The binder covers a surface of a CheC domain protein from Eubacteriales that takes in the target's N-terminus, the helix after it, and neighbouring strands and loops. Nonpolar side chains lie there among charged ones and exposed backbone.

Target sequence: MKVDYINPILIASSKIIKALLQEDITLGRLSLLDSHNLKDSVAIILWMTGDFDGRFIFAIKRNVALQIASAMMGERITELNDMAKSAVAEMATIILGRTGIIFSERGIDVKISYPTLVEGDSVYISTLNPRKRSIINIPLIMSRGNVIDIKIESGDLIRE

Starting design, a 63-residue minibinder: MKELDEKLPGGKELIIRQYDDGWTQIALYDPKTDSEDSIAFKQTEDGQTPEEILKIYLDLNAQ

Here is the predicted structure of the unmutated complex.
Amino acid sequence: MKVDYINPILIASSKIIKALLQEDITLGRLSLLDSHNLKDSVAIILWMTGDFDGRFIFAIKRNVALQIASAMMGERITELNDMAKSAVAEMATIILGRTGIIFSERGIDVKISYPTLVEGDSVYISTLNPRKRSIINIPLIMSRGNVIDIKIESGDLIRE
Amino acid sequence: MKELDEKLPGGKELIIRQYDDGWTQIALYDPKTDSEDSIAFKQTEDGQTPEEILKIYLDLNAQ
Repeated sequence: MKVDYINPILIASSKIIKALLQEDITLGRLSLLDSHNLKDSVAIILWMTGDFDGRFIFAIKRNVALQIASAMMGERITELNDMAKSAVAEMATIILGRTGIIFSERGIDVKISYPTLVEGDSVYISTLNPRKRSIINIPLIMSRGNVIDIKIESGDLIRE
Repeated sequence: MKELDEKLPGGKELIIRQYDDGWTQIALYDPKTDSEDSIAFKQTEDGQTPEEILKIYLDLNAQ
């Protein structure tokens, strides 16, 4: 079922963001995209494979990534250095790890990749299969209007 | 409260309840296993209607 992953990732995200950032989230507008150009952003990319296959992208504005890193490291972070990037990537990994635990409790076995981080003034995201799939965009809204966008493409992914 | 309850292709049932205080519940019921996967979130002032959310789920599930 191509929508089965949505509630588990929302549950995992809510719990982990509360635990790590001490933030409650508000759900923004869900949308389907075939492409997106991220401005002044960090994208953390992870793959889930097994009984469910999906590409998960955590898209975060640079200034929001600094606030996330600051909360996780317990000190003010003003520069998106390697430590700050590692902190943000760790949050994404923990969220997906908990999502995988929820799947395992339901008899769905998955493996989760190490994260890949991309940052830049302009980051282009598009569907891997241009003919049949859409990326669902799930905005998670925190205090001060700070947003973590979760972008998910699932189904017949190109595999090794 | 608005409520939408629709059967998706593949047999699962999407239930969306939108409350006056801004909370939205999204539930996915599987009649084959008699199980329900549910979450509730507060949405922004420009949050989606149940019909808008249903369209997203139908389009996504069309594979």

All structures and outcomes here are computed, and none has been tested by experiment. Each trial edits the working design, the best binder so far. Residues belong to the binder unless marked as the target's.

## Trial 1: The C-terminus

What's the verdict on N61I+Q63E?

Prediction: Strongly unfavourable, with much weaker binding. N61, on the helix, only grazes target M1, K2 and V3, while the backbone of Q63 hydrogen-bonds to target K2. The variant has no reliable placement, and these few contacts do not explain why.

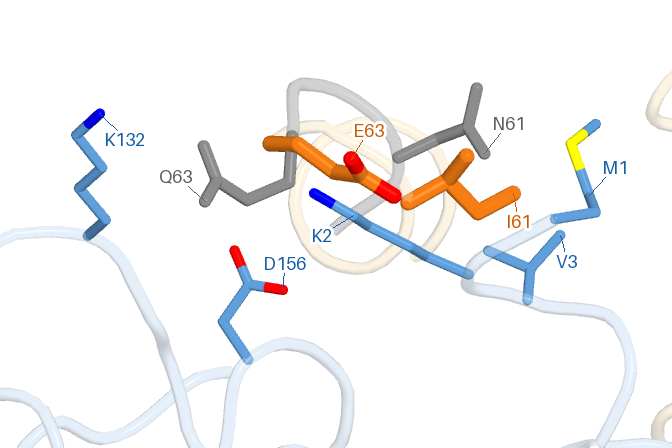
N61I+Q63E overlaid on the earlier pose near target M1, K2 and V3, with old side chains gray, new ones orange and target residues blue. Throughout, dashed lines are the polar contacts of just the one model drawn; only those that persist from model to model count as bonds in the text.

## Trial 2: Two aromatics

Does F41H+Y57F gain or lose affinity?

Prediction: It loses a great deal. F41, on the fourth strand, lies against target L10, S14, I25 and L27; helix residue Y57 meets target V3 and I6. No dependable complex forms. Polar histidine may suit that largely oily patch poorly, though losing the tyrosine hydroxyl could also matter.

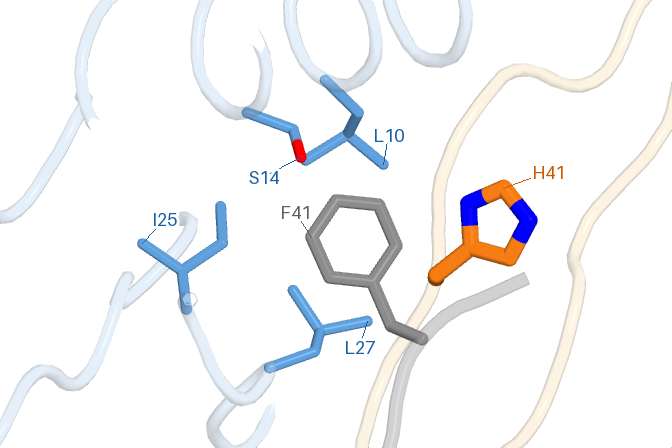
F41H overlaid on the earlier pose beside target L10, S14, I25 and L27.

## Trial 3: Two charges

Does binding go down after K12I+D46Y?

Prediction: Yes, steeply. K12, on the second strand, forms a salt bridge with target D4, and the loop backbone at D46 hydrogen-bonds to target R29. Isoleucine cannot keep the bridge and tyrosine may reshape the loop, perhaps explaining the now uncertain placement.

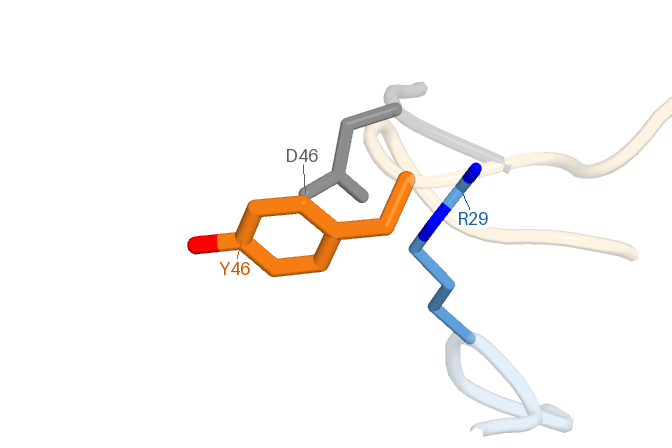
D46Y beside target R29.

## Trial 4: Strands and tail

How does L8H+D37E+Q63K bind compared with the working design?

Prediction: Far more weakly, without a settled position. L8, on the first strand, touches target M1, while D37, on the fourth, pairs with target R106. Glutamate keeps that charge but may overreach, and K63 puts a positive charge near target lysines. No single edit can be blamed.

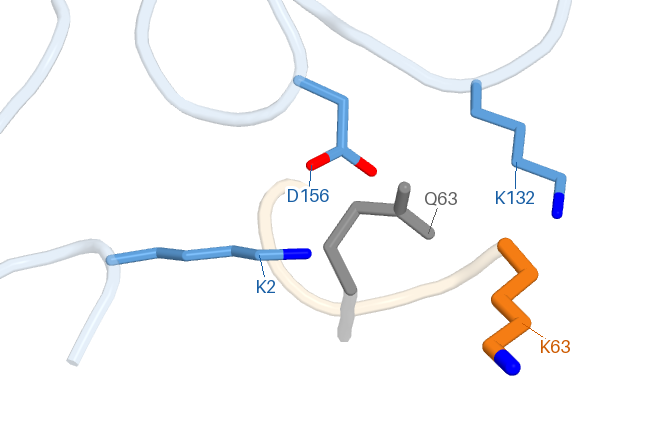
Q63K overlaid on the earlier pose near target K2, K132 and D156.

## Trial 5: The loop before the helix

If only K42F+Q48K changes, how does affinity compare?

Prediction: Much lower, with no credible docking. K42 shares a main-chain hydrogen bond with target L27. Q48 rests against target R29 and L30, bonding to the latter's backbone. Lysine there might be repelled by the arginine, or phenylalanine might disturb the loop.

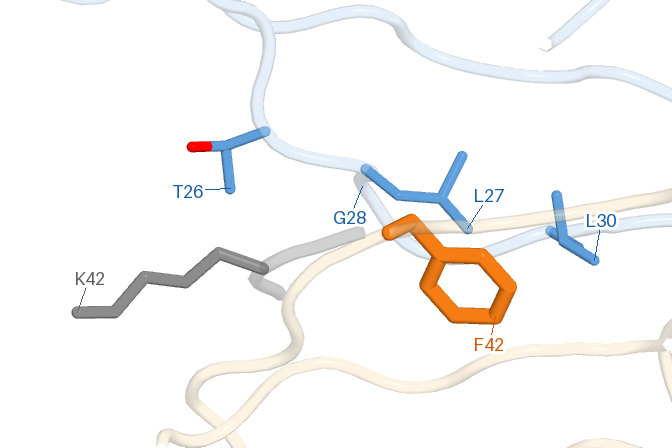
K42F overlaid on the earlier pose near target T26, L27, G28 and L30.

## Trial 6: Loop and C-terminus

What's the verdict on K42R+N61I+Q63E?

Prediction: Favourable, as binding improves. Nonpolar I61 settles against target V3, which asparagine only grazed. E63 keeps its bond to target K2, adds contact with target K132 and R133, and hydrogen-bonds to the backbone of target R133 and S134.

Only K42R separates this variant from trial 1, so arginine makes the difference in this combination. The contacts do not show why, since R42 makes the same main-chain bond to target L27 as lysine. All three edits enter the working design.

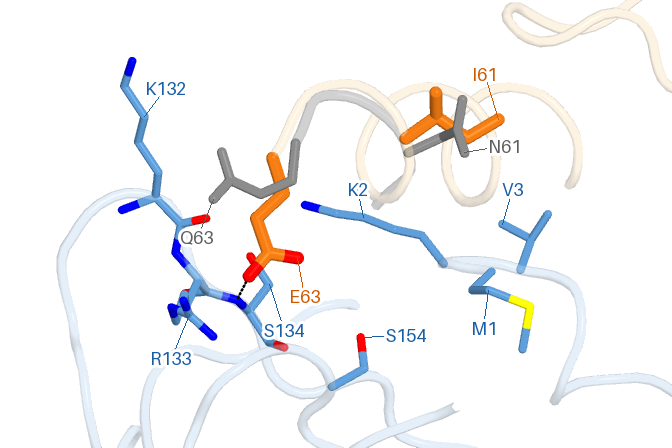
N61I+Q63E near target K2, V3, K132, R133 and S134.

## Trial 7: Rings in the loop

Does R42H+D46W gain or lose affinity?

Prediction: It loses heavily and has no clear binding position. Both original residues use their backbones, R42 to bond with target L27 and D46 with target R29. Rings may distort the loop that presents those atoms.

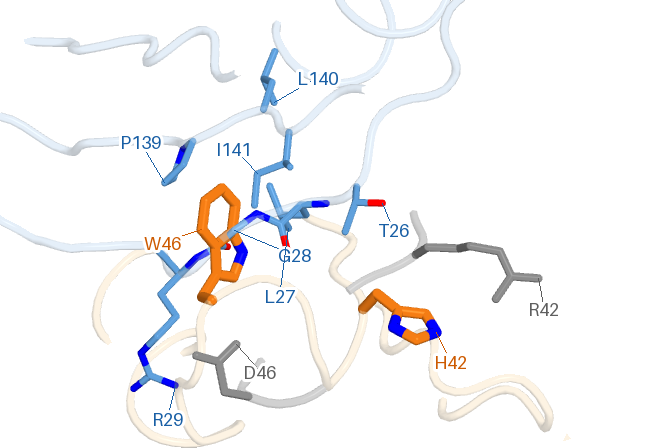
R42H+D46W overlaid on the earlier pose near target T26, L27 and R29.

## Trial 8: The third strand

Does binding go down after I26Q+A27T?

Prediction: No, it goes up. Q26 keeps the backbone hydrogen bond to target N7 and adds another through its amide, which isoleucine cannot offer. T27, like alanine, only brushes that asparagine. The added bond is a plausible cause, though neither edit is tried alone.

Elsewhere, K12 and R42 gain contact with target D4 and T26 respectively, while F41 leaves target S14 and I25, and E63 no longer rests against target R133. Both edits are carried forward.

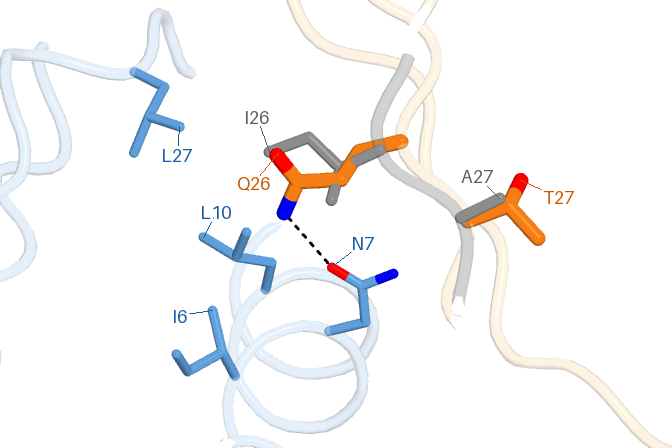
I26Q+A27T near target I6, N7, L10 and L27.

## Trial 9: Positions 48 and 63

How does Q48M+E63Q bind compared with the working design?

Prediction: More tightly. M48 gives up glutamine's hydrogen bond but stays against target R29 and L30, where a flexible nonpolar chain may fit better. Restored Q63 trades contact with target K132 for a hydrogen bond to the backbone of target R133, still touching target S134. R42 lets go of target T26. Both edits stay, their separate contributions unknown.

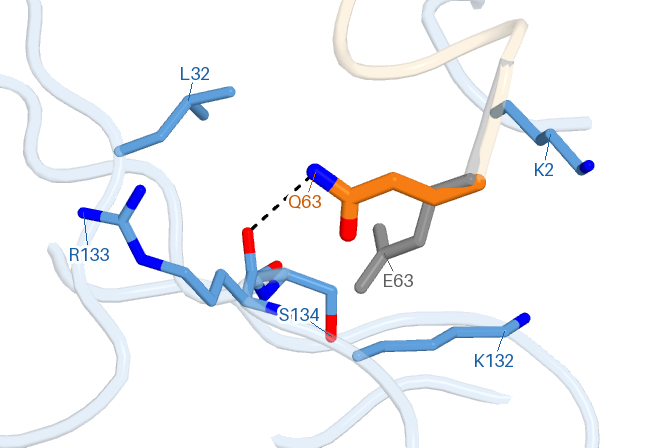
E63Q near target K132, R133 and S134.

## Trial 10: The fourth strand

If only S35W+F41I changes, how does affinity compare?

Prediction: Far lower, and the placement is unreliable. S35 has no lasting target contact, while F41 leans on target L27. Isoleucine is nonpolar too, but may lack the ring's reach; bulky tryptophan could also be responsible.

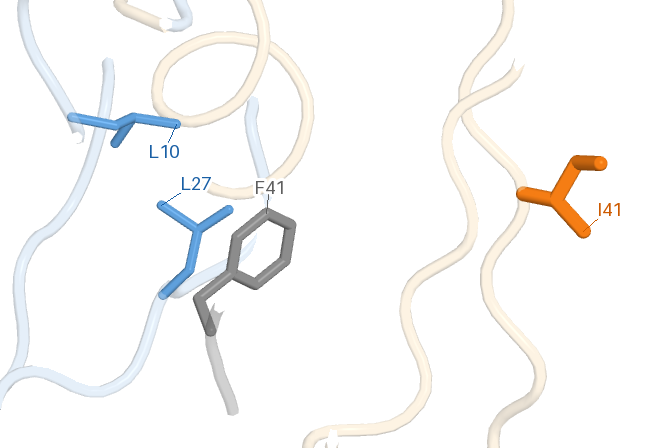
F41I overlaid on the earlier pose beside target L10 and L27.

## Trial 11: Loop and helix

What's the verdict on Q43E+D46E+L60V?

Prediction: Very unfavourable, with no convincing complex. Q43 skims target T26 and L27, and D46 bonds through its backbone to target R29. Helix residue L60 nestles among target V3, L32 and I136. Shorter valine may underfill that site, although the loop edits confound this reading.

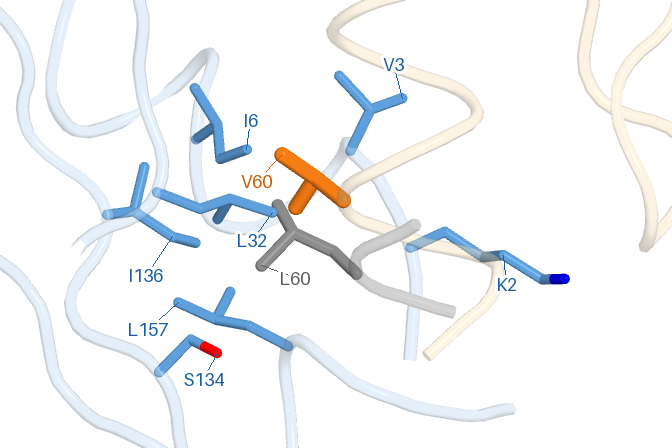
L60V near target V3, L32 and I136.

## Trial 12: The helix tip

Does I61A+Q63Y gain or lose affinity?

Prediction: It loses substantially. I61 touches target V3 and bonds through its backbone to target K2; A61 only grazes them. Y63 makes a backbone bond to target K2 but drops glutamine's contacts with target R133 and S134. These losses probably outweigh a new contact between L28 and target V3.

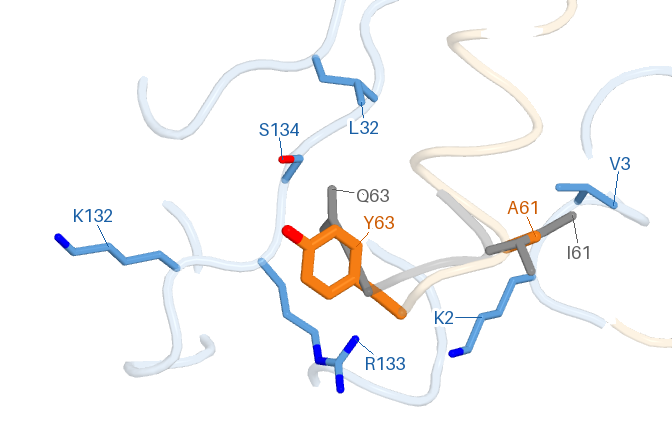
I61A+Q63Y near target K2, V3, R133 and S134.

## Trial 13: Where strand meets loop

Does binding go down after F41V+T44R?

Prediction: Yes, sharply, leaving no trustworthy placement. Valine may be too short to reach target L27 as F41 does. T44 lightly touches target T26, L27 and I141, where a long, charged arginine could also fit badly.

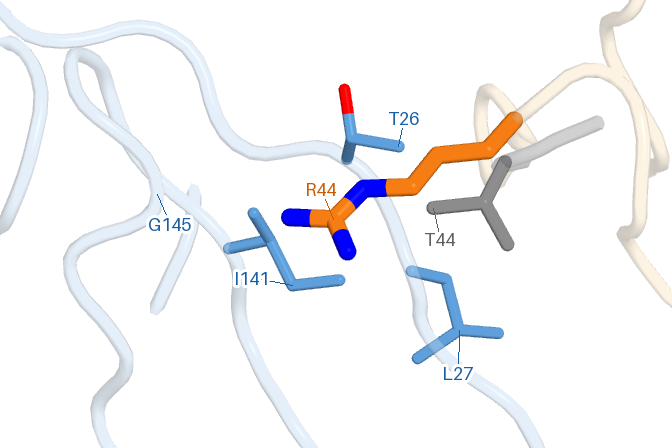
T44R overlaid on the earlier pose near target T26, L27 and I141.

## Trial 14: The rim

How does Q43E+D59L bind compared with the working design?

Prediction: Much more weakly, with its position unresolved. Q43 only skims target T26 and L27, and helix residue D59 just reaches target L32. Such light contacts leave the loss unexplained, though Q43E also appears in trial 11.

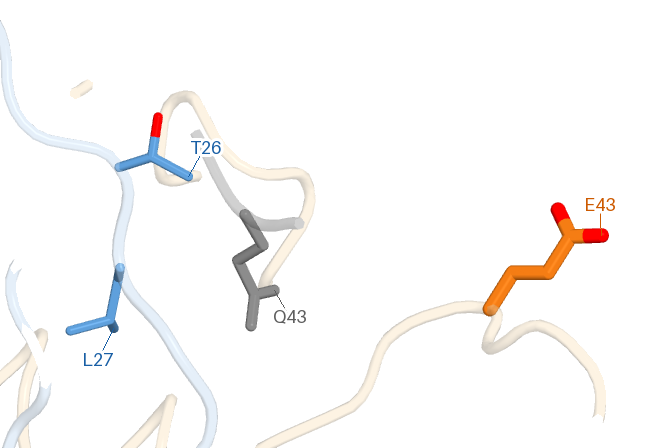
Q43E overlaid on the earlier pose beside target T26 and L27.

## Trial 15: Positions 61 and 63

If only I61N+Q63D changes, how does affinity compare?

Prediction: Far lower, with no assured docking. Asparagine removes the nonpolar partner of target V3, and aspartate may be too short to reach target R133 and S134 as glutamine does.

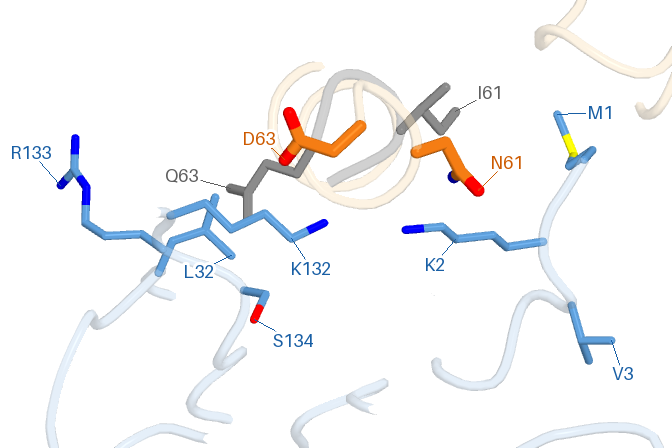
I61N+Q63D near target K2, V3, R133 and S134.

## Trial 16: Two strands and the helix

What's the verdict on K12R+F41M+E52V?

Prediction: Strongly unfavourable, with no dependable binding position. Arginine could still pair with target D4, but methionine replaces the ring against target L27, and valine cannot keep helix residue E52's salt bridge to target R29. Either loss might contribute.

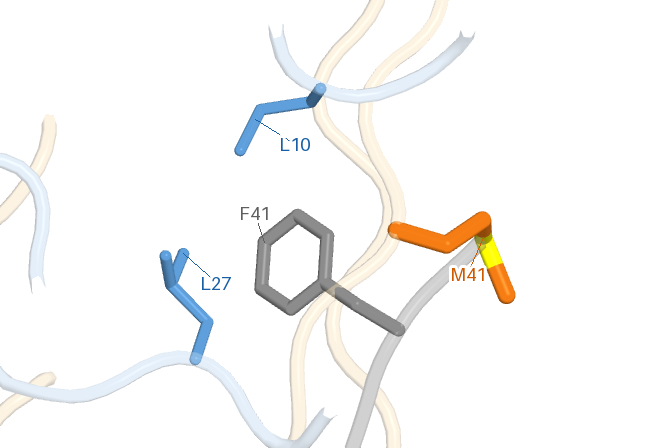
F41M overlaid on the earlier pose beside target L10 and L27.

## Trial 17: The helix face

Does E52I+Y57R gain or lose affinity?

Prediction: It loses a great deal and cannot be placed reliably. Isoleucine removes the acidic partner of target R29, while arginine brings charge to where tyrosine covers target V3 and I6. Both look chemically mismatched.

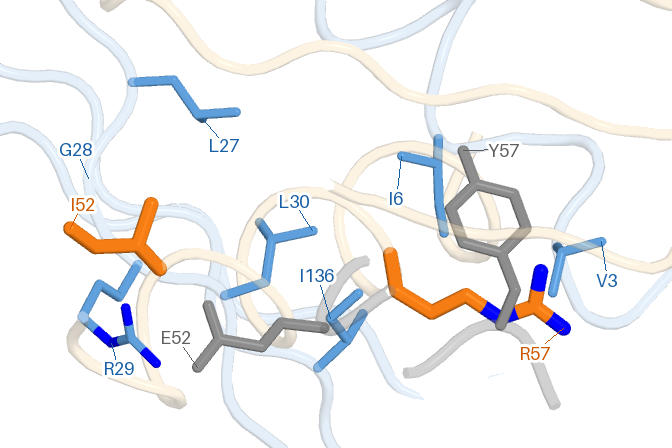
E52I+Y57R overlaid on the earlier pose near target V3, I6 and R29.

## Trial 18: Third strand and helix

Does binding go down after Q26M+L28Q+E52V?

Prediction: Yes, greatly, and the docking is uncertain. Methionine lacks the amide that bonds to target N7, glutamine replaces the leucine touching target D4, and valine again forfeits the bridge to target R29. Their effects cannot be separated.

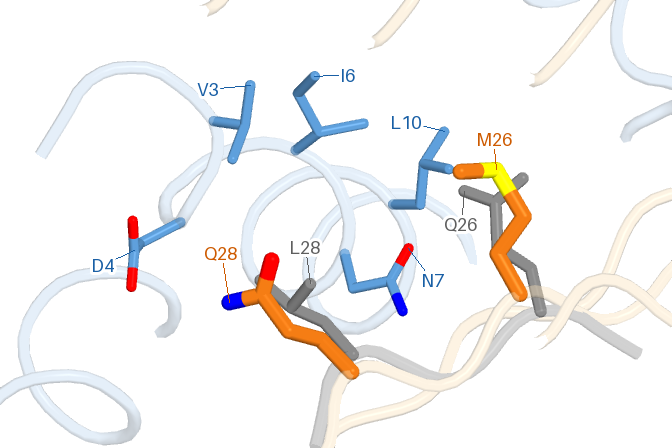
Q26M+L28Q overlaid on the earlier pose near target V3, D4 and N7.

## What the target wants

The best design overall comes from trial 9: the start plus I26Q+A27T+K42R+Q48M+N61I. It is predicted to bind far better than the start, with a confidently modelled interface.

Final sequence: MKELDEKLPGGKELIIRQYDDGWTQQTLYDPKTDSEDSIAFRQTEDGMTPEEILKIYLDLIAQ

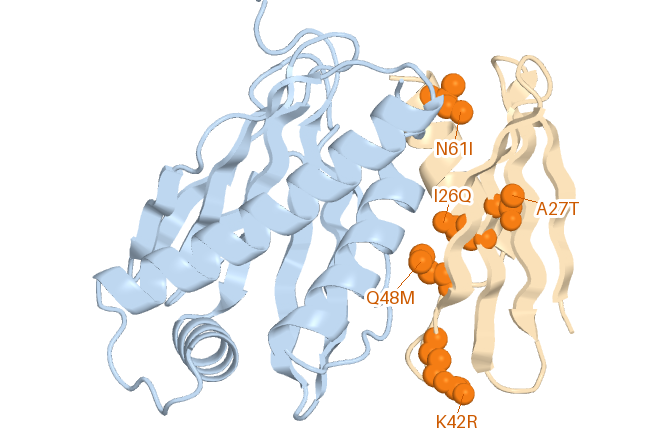
The final complex, with the target pale blue, the binder pale orange and side chains that differ from the start as orange spheres.

Because edits come in groups, most single-position preferences are inferences. The predictions favor ample nonpolar side chains over two target patches. I39 and F41 cover target L10, I11 and L27, while M48, I56, Y57, L60 and I61 cover target V3, I6, L30, L32 and I136.

Around these, they favor matched charges: K12 with target D4, D37 with target R106, and E52 with target R29. Glutamine suits position 26, beside target N7, and position 63, beside the backbone of target R133. The loop does best with R42 and D46, whose backbones bond to target L27 and R29.

The predictions argue against replacing F41, shrinking L60 or I61, removing the salt bridges, or putting rings at positions 42 and 46.